The target is an ASCH domain-containing protein: MERPKLGLIVREPYASLIVDGRKVWEIRRRKTRHRGPLGIVSGGRLIGQADLVGVEGPFSVEELLAHQEKHLAEEAFLRAYAKDEPLYAWVLENAFRYEKPLHVPRRPGRVMFVDLSEVRW

The starting binder is a nanobody, numbered sequentially along its chain: QLQLVESGGGLVQPGGSLRLSCEASGFTFSESAIYWYRQAPGKQRELVAFITSSGTTNYADSVKGRFTISRDNAKNTVYLQMNSLRPEDTAIYYCAKLWVRGSNFGIYWGKGTPVTVSS

This is the structural model for those sequences.
């Protein structure tokens, strides 16, 4: 497995659901052009990785509820997150959890992505 | 005033069954997902199963085929039927709910109900 150079910040319980292979769609307000290995970062720790293989959408909340088995997000979360804007599904494959989580160094200007080049493997 | 109260834990022999209950109050139960977590001695708390408001269920691989989650909206209660129990299922089982406020969310935990699987 290729080590990811880019991490995605995801909050629990969704980060664990991703690295355990239970959640295969990560729901976001924006598309991304990134493909390939993506680290999953939660609570300042890199807990695992997945491959970002595609982006589906746009979706309304109603359309996403028809795919709830893929994203595992509850309706209340989706409505609060979307604020009547369309959403996109970042399609993930080959997820796995690391045996030991890795510390992710703090970086200024944090958004949804974090650079993993200085993670000590 | 949000409350989640677990019950139904106890001591059971390997291969036995237990049914856990989570009775909820202080929120609109029929619109909420409910989660079952467990924490074994010396281990991190792990998500075992959950059920959404629409009835979609999800299970950890370690319990698929043995555990069944269900809900009764009239009783504001979620059940976890645990069959074919193994010693590694020994843990404190917690009912949990996500709370959402704007773009923030977090987890509200019940008190837990202990389950021991031992001969």
């Amino acid at each position: 497995m290729e080590r990811p150079k880019l991490g995605l910040i995801v909050r629990e319980p969704y980060a664990s659901l991703i690295v355990d292979g239970r959640k295969v769609w990560e729901i976001r307000r924006r598309k991304t052009r990134h493909r390939g290995p993506l680290g999953i970062v939660s609570g300042g720790r890199l807990i695992g990785q997945a491959d970002l293989v595609g982006v589906e959408g746009p979706f309304s909340v109603e359309e996403l509820l028809a795919h709830q088995e893929k994203h595992l997000a509850e309706e209340a979360f989706l409505r609060a997150y979307a604020k009547d804007e369309p959403l996109y599904a970042w399609v993930l494959e080959n997820a796995f959890r690391y045996e030991k989580p890795l510390h992710v160094p703090r970086r200024p200007g944090r958004v949804m992505f974090v650079d993993l080049s200085e993670v000590r493997w | 005033q949000l409350q989640l109260v677990e019950s139904g834990g106890g001591l059971v022999q390997p291969g036995g069954s237990l049914r856990l209950s989570c009775e909820a109050s202080g929120f609109t139960f029929s619109e909420s997902a409910i989660y079952w977590y467990r924490q074994a001695p010396g281990k991190q708390r792990e998500l075992v199963a959950f059920i959404t408001s629409s009835g979609t269920t999800n299970y950890a691989d370690s319990v698929k085929g043995r555990f069944t989650i269900s809900r009764d909206n009239a009783k504001n209660t979620v059940y976890l039927q645990m069959n074919s129990l193994r010693p590694e299922d020994t843990a404190i089982y917690y009912c949990a709910k996500l709370w959402v406020r704007g773009s923030n969310f977090g987890i509200y935990w019940g008190k837990g109900t202990p389950v021991t699987v031992s001969s």

All structures and outcomes here come from computed models of the interface, not from measurements.

## Mutant 1: N104→Q

In the binder's CDR3, N104 hydrogen-bonds to the target's R11. What would you expect N104→Q to do to binding, if anything?

Probably nothing: predicted binding is about the same, and the starting design stays. The longer glutamine only grazes R11, which suggests that the hydrogen bond contributes little.

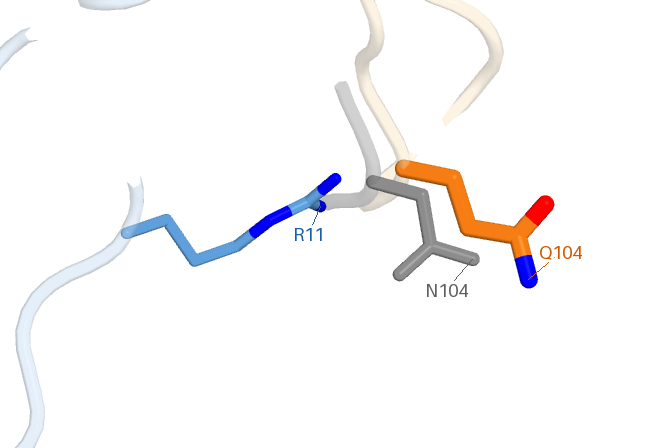
N104→Q beside target R11, with the old side chain in gray, the new one in orange and the target in blue. Only one of the repeated predictions is pictured each time, with dashes for its possible hydrogen bonds; the text goes by what most predictions agree on, which may be fewer bonds.

## Mutant 2: S54→N

The binder's S54, in CDR2, hydrogen-bonds to Q68 on a target helix. Is the S54→N mutant predicted to be a stronger binder?

No, it is modelled to bind about as well, so serine stays. Asparagine makes only faint contact with Q68, and this hydrogen bond also looks dispensable.

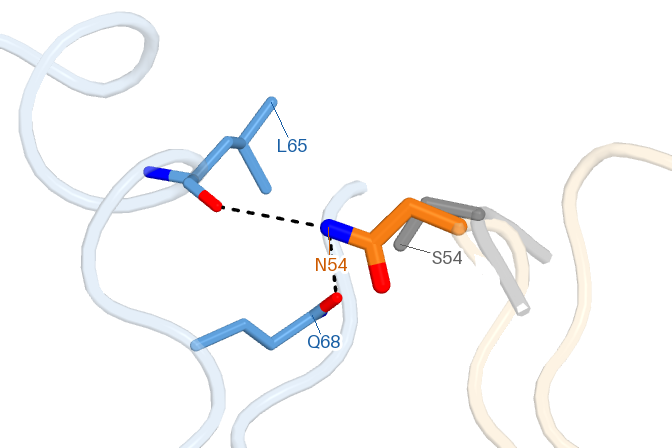
S54→N with target L65 and Q68.

## Mutant 3: T52→S

Nearby in CDR2, T52 both hydrogen-bonds to target Q68 and rests against it. How would you rate T52→S as a change to binding?

Most likely neutral, by the prediction, and it is not kept. Serine preserves the hydrogen bond but, lacking the methyl group, gives up the packing. Binder F50 also leaves target L17, while binder N58 gains a backbone hydrogen bond with target R22 and binder I107 meets target P13. These gains and losses may cancel.

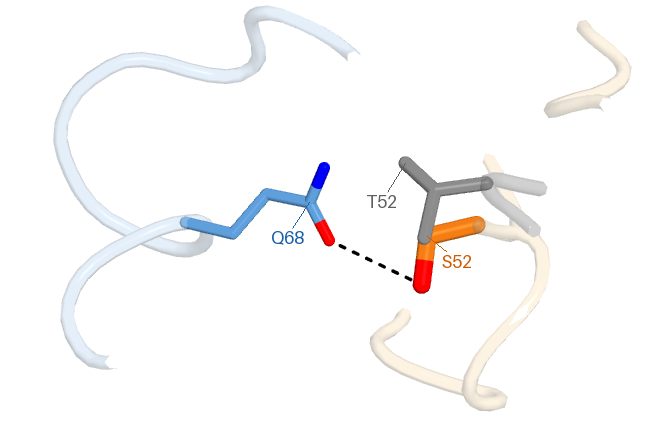
T52→S next to target Q68.

## Mutant 4: Y35→N

Y35, in the binder's CDR1, only brushes the target's P13 and Y14. What do you expect Y35→N to do to binding strength?

It is predicted to weaken binding greatly, and tyrosine stays. The mutant cannot be placed reliably on the target, so there are no new contacts to read. The old, faint contacts do not explain so large a loss, though the ring might support neighbouring binder side chains.

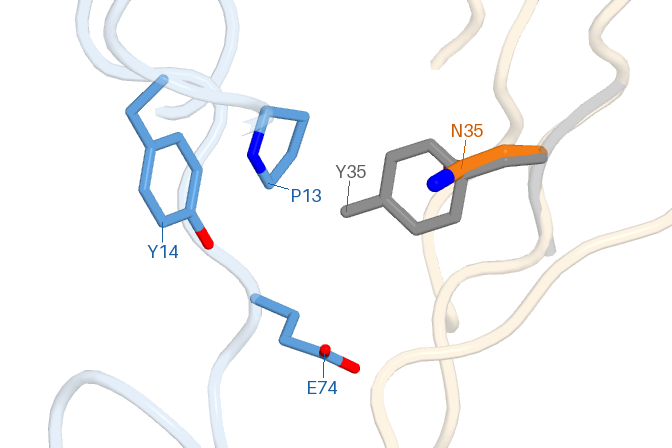
Y35→N laid onto the earlier design's pose, with target P13, Y14 and E74.

## Mutant 5: L98→N

The binder's L98, in CDR3, lies against target P13. Does L98→N make a stronger binder in the model?

No, the predicted binder is far weaker and is set aside. No dependable arrangement of the complex emerges. A polar amide is probably a poor replacement for leucine against the nonpolar ring of a proline.

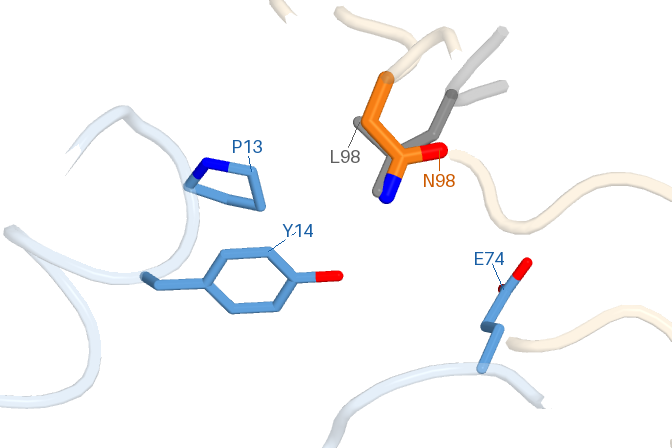
L98→N with target P13, Y14 and E74.

## Mutant 6: L98→F

Phenylalanine puts a larger nonpolar side chain where binder L98 meets target P13. How do you rate L98→F?

Very harmful, the prediction says, with no convincing bound position, so leucine stays. Being hydrophobic is apparently not enough here, and the rigid ring may be too bulky for the space.

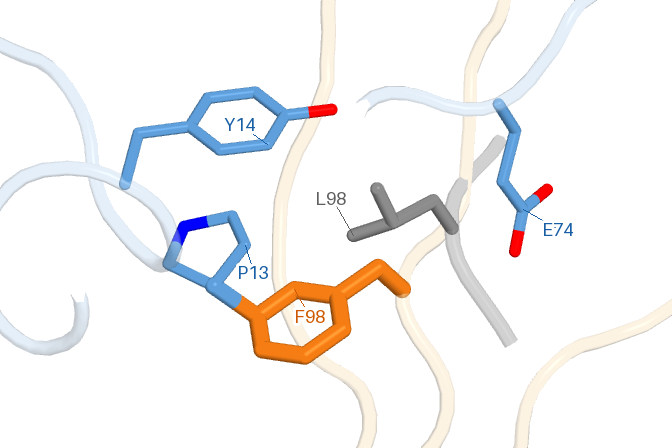
L98→F among target P13, Y14 and E74.

## Mutant 7: N58→Q

In CDR2, the binder's N58 sits against target R22 and hydrogen-bonds to it. What, if anything, should N58→Q do to binding?

Probably weaken it severely: the mutant is computed to be far worse, has no trustworthy placement and is dropped. Glutamine offers the same amide one carbon farther out, so the contact with R22 may depend on exact reach.

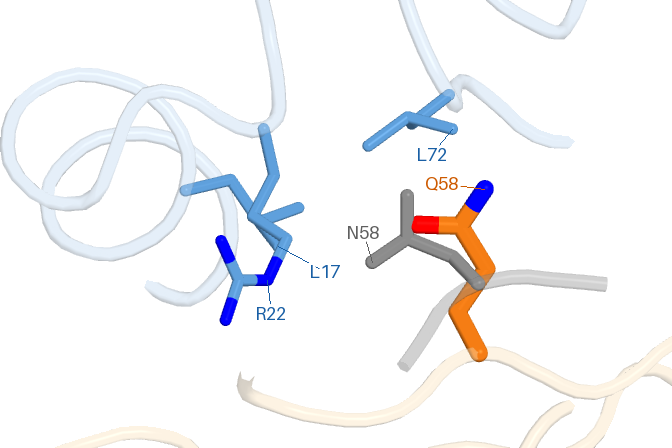
N58→Q with target L17, R22 and L72.

## Mutant 8: F105→N

F105, in the binder's CDR3, nestles among the target's R11, Y14 and F77. Would you predict a stronger binder from F105→N?

No, modelled binding is much weaker, and the starting design remains the best design so far. The geometry of the complex becomes uncertain. A small amide probably cannot replace a broad ring lying against two aromatic residues and an arginine.

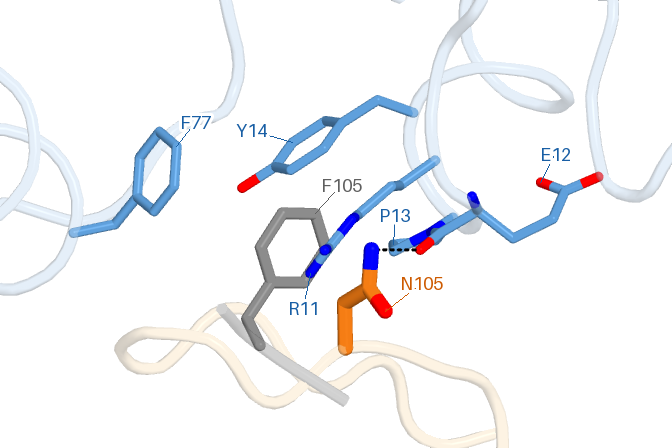
F105→N with target R11, E12, P13, Y14 and F77.

## Mutant 9: F105→Y

Tyrosine adds a hydroxyl to the same binder ring that touches target R11, Y14 and F77. How would you judge F105→Y?

Beneficial, according to the prediction, and this becomes the best design so far. Y105 keeps all three contacts and adds a backbone hydrogen bond with R11. Elsewhere, binder Y35 gains a hydrogen bond to target E74 and binder I107 reaches target E12, while binder T52 loses its hydrogen bond to target Q68. The gain may come from a small resettling of the interface around the preserved ring, rather than from the hydroxyl directly.

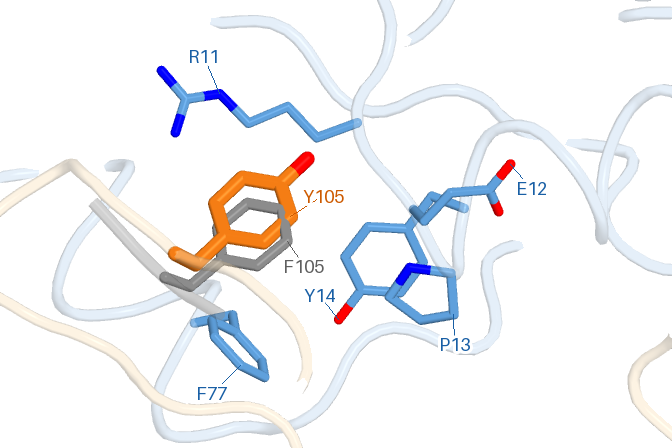
F105→Y with target R11, E12, P13, Y14 and F77.

## Mutant 10: E31→K

With Y105 carried forward, the binder's E31 in CDR1 has no consistent partner on the target. What would you expect the charge reversal E31→K to do to binding?

Probably nothing, as the computed result is about level, and glutamate stays. Lysine finds no lasting contact either, so charge here seems to matter little in this pose.

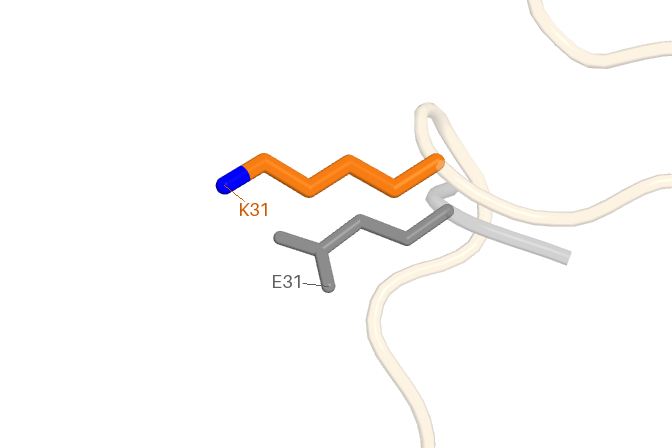
E31→K, with no target residue near enough to be drawn.

## Mutant 11: L98→F

In the design carrying Y105, binder L98 leans on target Y14 and E74. Is L98→F predicted to give a stronger binder in this setting?

No, it is again modelled as far weaker, without a reliable pose, and is discarded. The same result in two backgrounds supports the idea that a ring does not fit here.

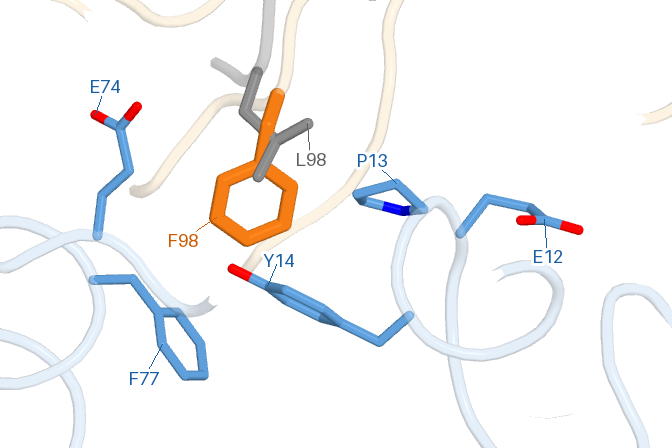
L98→F with target E12, P13, Y14, E74 and F77.

## Mutant 12: A33→P

The binder's A33, in CDR1, touches target E74 and makes a backbone hydrogen bond with it. How would you rate A33→P?

Most likely very harmful: the prediction is far worse and settles on no clear complex, so alanine stays. Proline has no backbone NH to donate and restricts the chain's shape, either of which could disrupt the bond with E74.

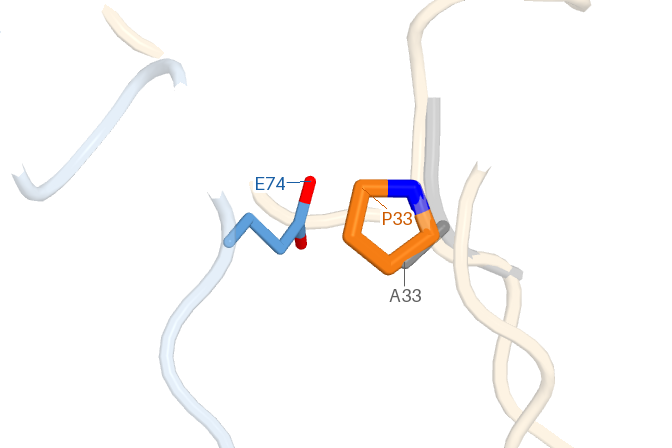
A33→P laid onto the earlier design's pose, beside target E74.

## Mutant 13: Y35→F

In the best design so far, binder Y35 rests on target P13 and hydrogen-bonds to target E74. What should removing its hydroxyl, Y35→F, do to binding?

Predicted binding falls sharply, the binder's position is left in doubt, and the mutation is not kept. Losing the bond to E74 is a plausible cause. Yet asparagine fares badly in a design without that bond, so tyrosine's full shape may matter too.

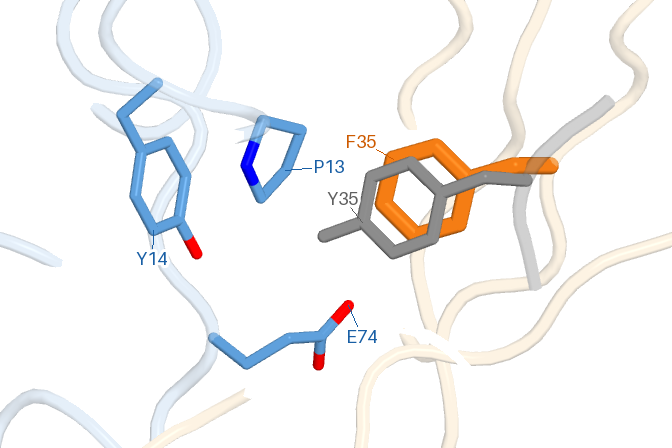
Y35→F with target P13, Y14 and E74.

## Mutant 14: I107→D

I107, in the binder's CDR3, covers target E12 and P13. Is the I107→D mutant expected to bind more strongly?

No, it is predicted to bind far more weakly, with no credible pose, so isoleucine stays. Aspartate removes nonpolar surface from P13 and would bring a negative charge near E12, and both effects probably hurt.

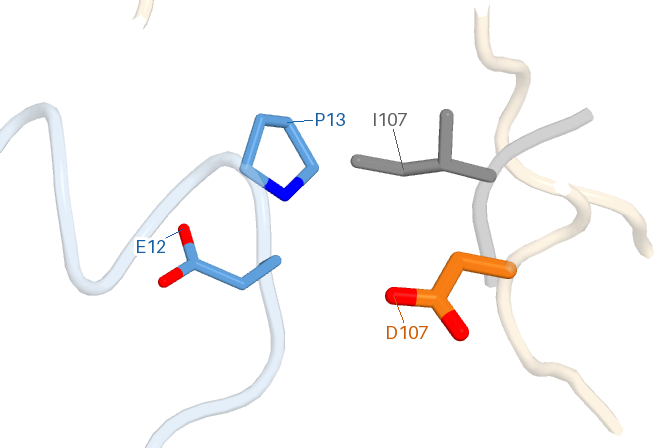
I107→D beside target E12 and P13.

## Mutant 15: Y105→K

Binder Y105 contacts target R11, Y14 and F77, with a backbone hydrogen bond to R11. How do you judge Y105→K?

Strongly harmful in the model, which cannot dock the mutant with any certainty, and tyrosine is retained. Like asparagine, lysine lacks the flat ring this site appears to prefer, and its positive charge may also be repelled by R11.

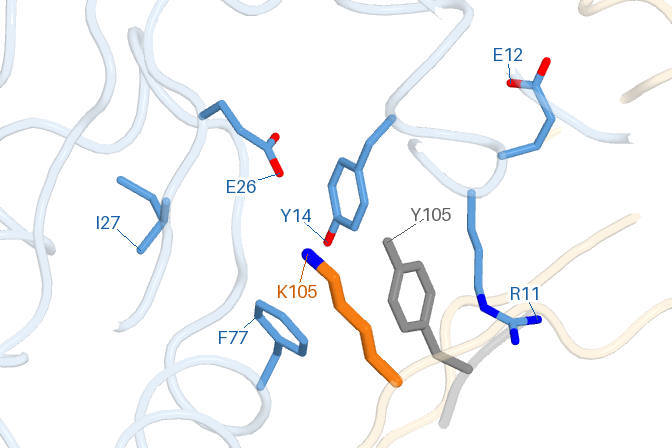
Y105→K with target R11, E12, Y14, E26, I27 and F77.

## Mutant 16: L98→A

Alanine trims binder L98, which touches target Y14 and E74, to a single methyl group. What do you expect L98→A to do to binding?

It is computed to weaken binding greatly and is not carried forward. A98 contacts target P13 instead. Binder Y37 gains a hydrogen bond to target E12 and binder V100 meets target A80, but binder Y35 loses its bond to E74. Alanine probably leaves a gap that the new contacts cannot make up for.

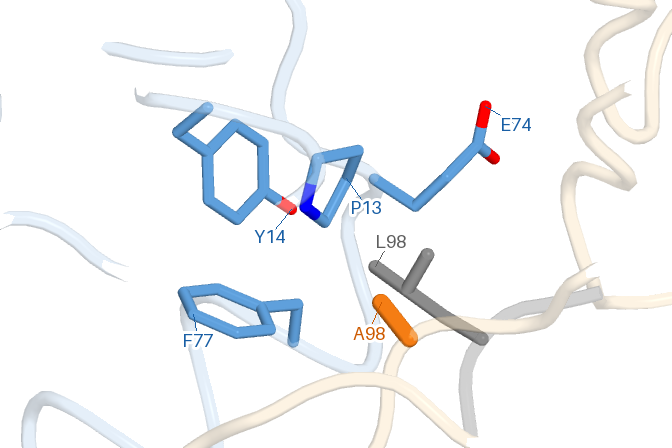
L98→A with target P13, Y14, E74 and F77.

## Mutant 17: A33→I

Isoleucine puts a larger, branched side chain at binder A33, whose packing and backbone hydrogen bond both involve target E74. Is the A33→I mutant a stronger binder in the prediction?

Yes, it is modelled as far stronger and becomes the best design so far. I33 keeps both interactions with E74 and also reaches target Q68 and L72, probably filling space that alanine leaves empty.

The pose shifts as well. Binder F50 and T52 now meet target E69, and binder E31 comes close to the like-charged target E75. Binder Y35 loses its packing with target P13 and its bond to E74, and binder L47 leaves target L17. The benefit may therefore reflect the whole new fit.

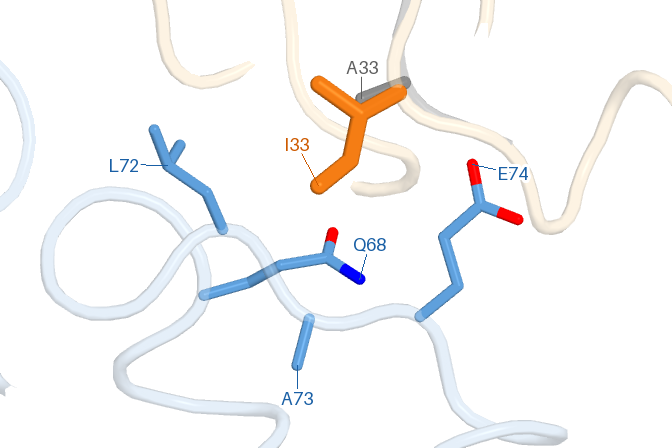
A33→I with the old binder laid onto the new pose, showing target Q68, L72, A73 and E74.

## Mutant 18: L98→I

With I33 and Y105 in place, binder L98 lies against target P13 and Y14. How would you rate L98→I?

Beneficial, by the computed result, making this the best design so far. I98 holds both contacts, while binder V100 gains target E74 and A76, and binder Y105 gains P13. Unlike asparagine, phenylalanine and alanine, isoleucine keeps both leucine's size and its nonpolar character. Branching nearer the backbone may let the rest of CDR3 settle closer.

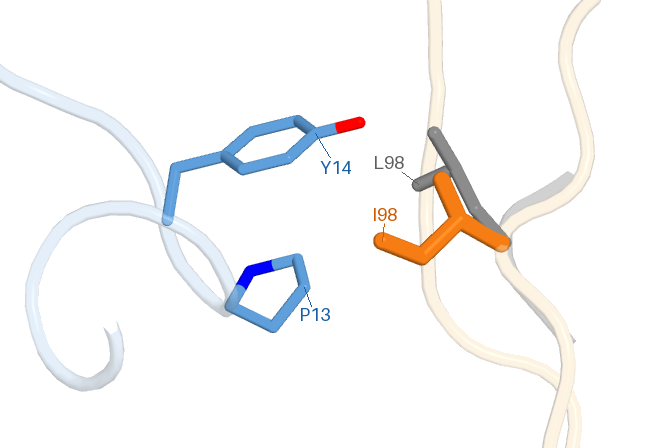
L98→I against target P13 and Y14.

## Mutant 19: N104→F

In the design that now includes I98, binder N104 still hydrogen-bonds to target R11. What would you expect N104→F to do to binding, if anything?

Probably nothing: predicted binding hardly moves, and asparagine stays. Phenylalanine makes no persistent contact with the target. As with glutamine, losing the hydrogen bond seems to cost little.

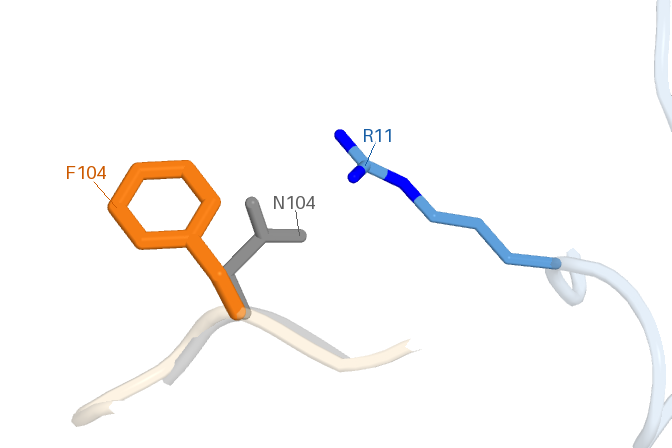
N104→F near target R11.

## What the predictions favor

The best design overall carries A33→I + L98→I + F105→Y. Its interface is modelled with confidence, and it is predicted to bind far better than the starting design.

Its sequence is: QLQLVESGGGLVQPGGSLRLSCEASGFTFSESIIYWYRQAPGKQRELVAFITSSGTTNYADSVKGRFTISRDNAKNTVYLQMNSLRPEDTAIYYCAKIWVRGSNYGIYWGKGTPVTVSS

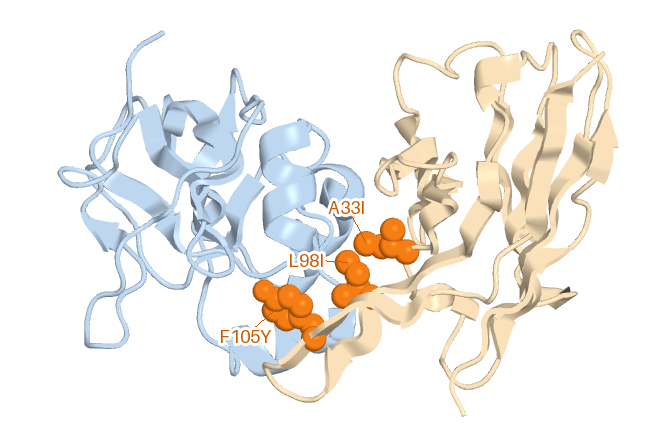
The whole final complex, with the target in pale blue, the binder in pale orange and the side chains that differ from the start as orange spheres.

On the target patch formed by R11, P13, Y14 and F77, the predictions favor closely fitted, largely nonpolar packing from CDR3. Binder position 105 does best with an aromatic ring, tyrosine ahead of phenylalanine. Position 98 suits a medium aliphatic side chain, with isoleucine ahead of leucine when I33 is present. Binder V100 and I107 complete this surface.

Along the target stretch from Q68 to E74, they favor isoleucine at binder position 33, with its backbone hydrogen bond to E74 intact. Binder F50, T52, S53 and T56 also line this stretch, and binder K97 forms a salt bridge with E74, though of these only T52 is tested. Asparagine at binder position 58, facing target R22, and tyrosine at 35 both look worth keeping, on evidence from before the pose shifts.

Binder positions 31, 52, 54 and 104 tolerate the substitutions tried, although 31 is tested only before it approaches target E75. What the predictions disfavor in the binder is proline at 33, asparagine or phenylalanine at 35, a longer amide at 58, a tiny, polar or aromatic residue at 98, loss of the ring at 105, and a negative charge at 107.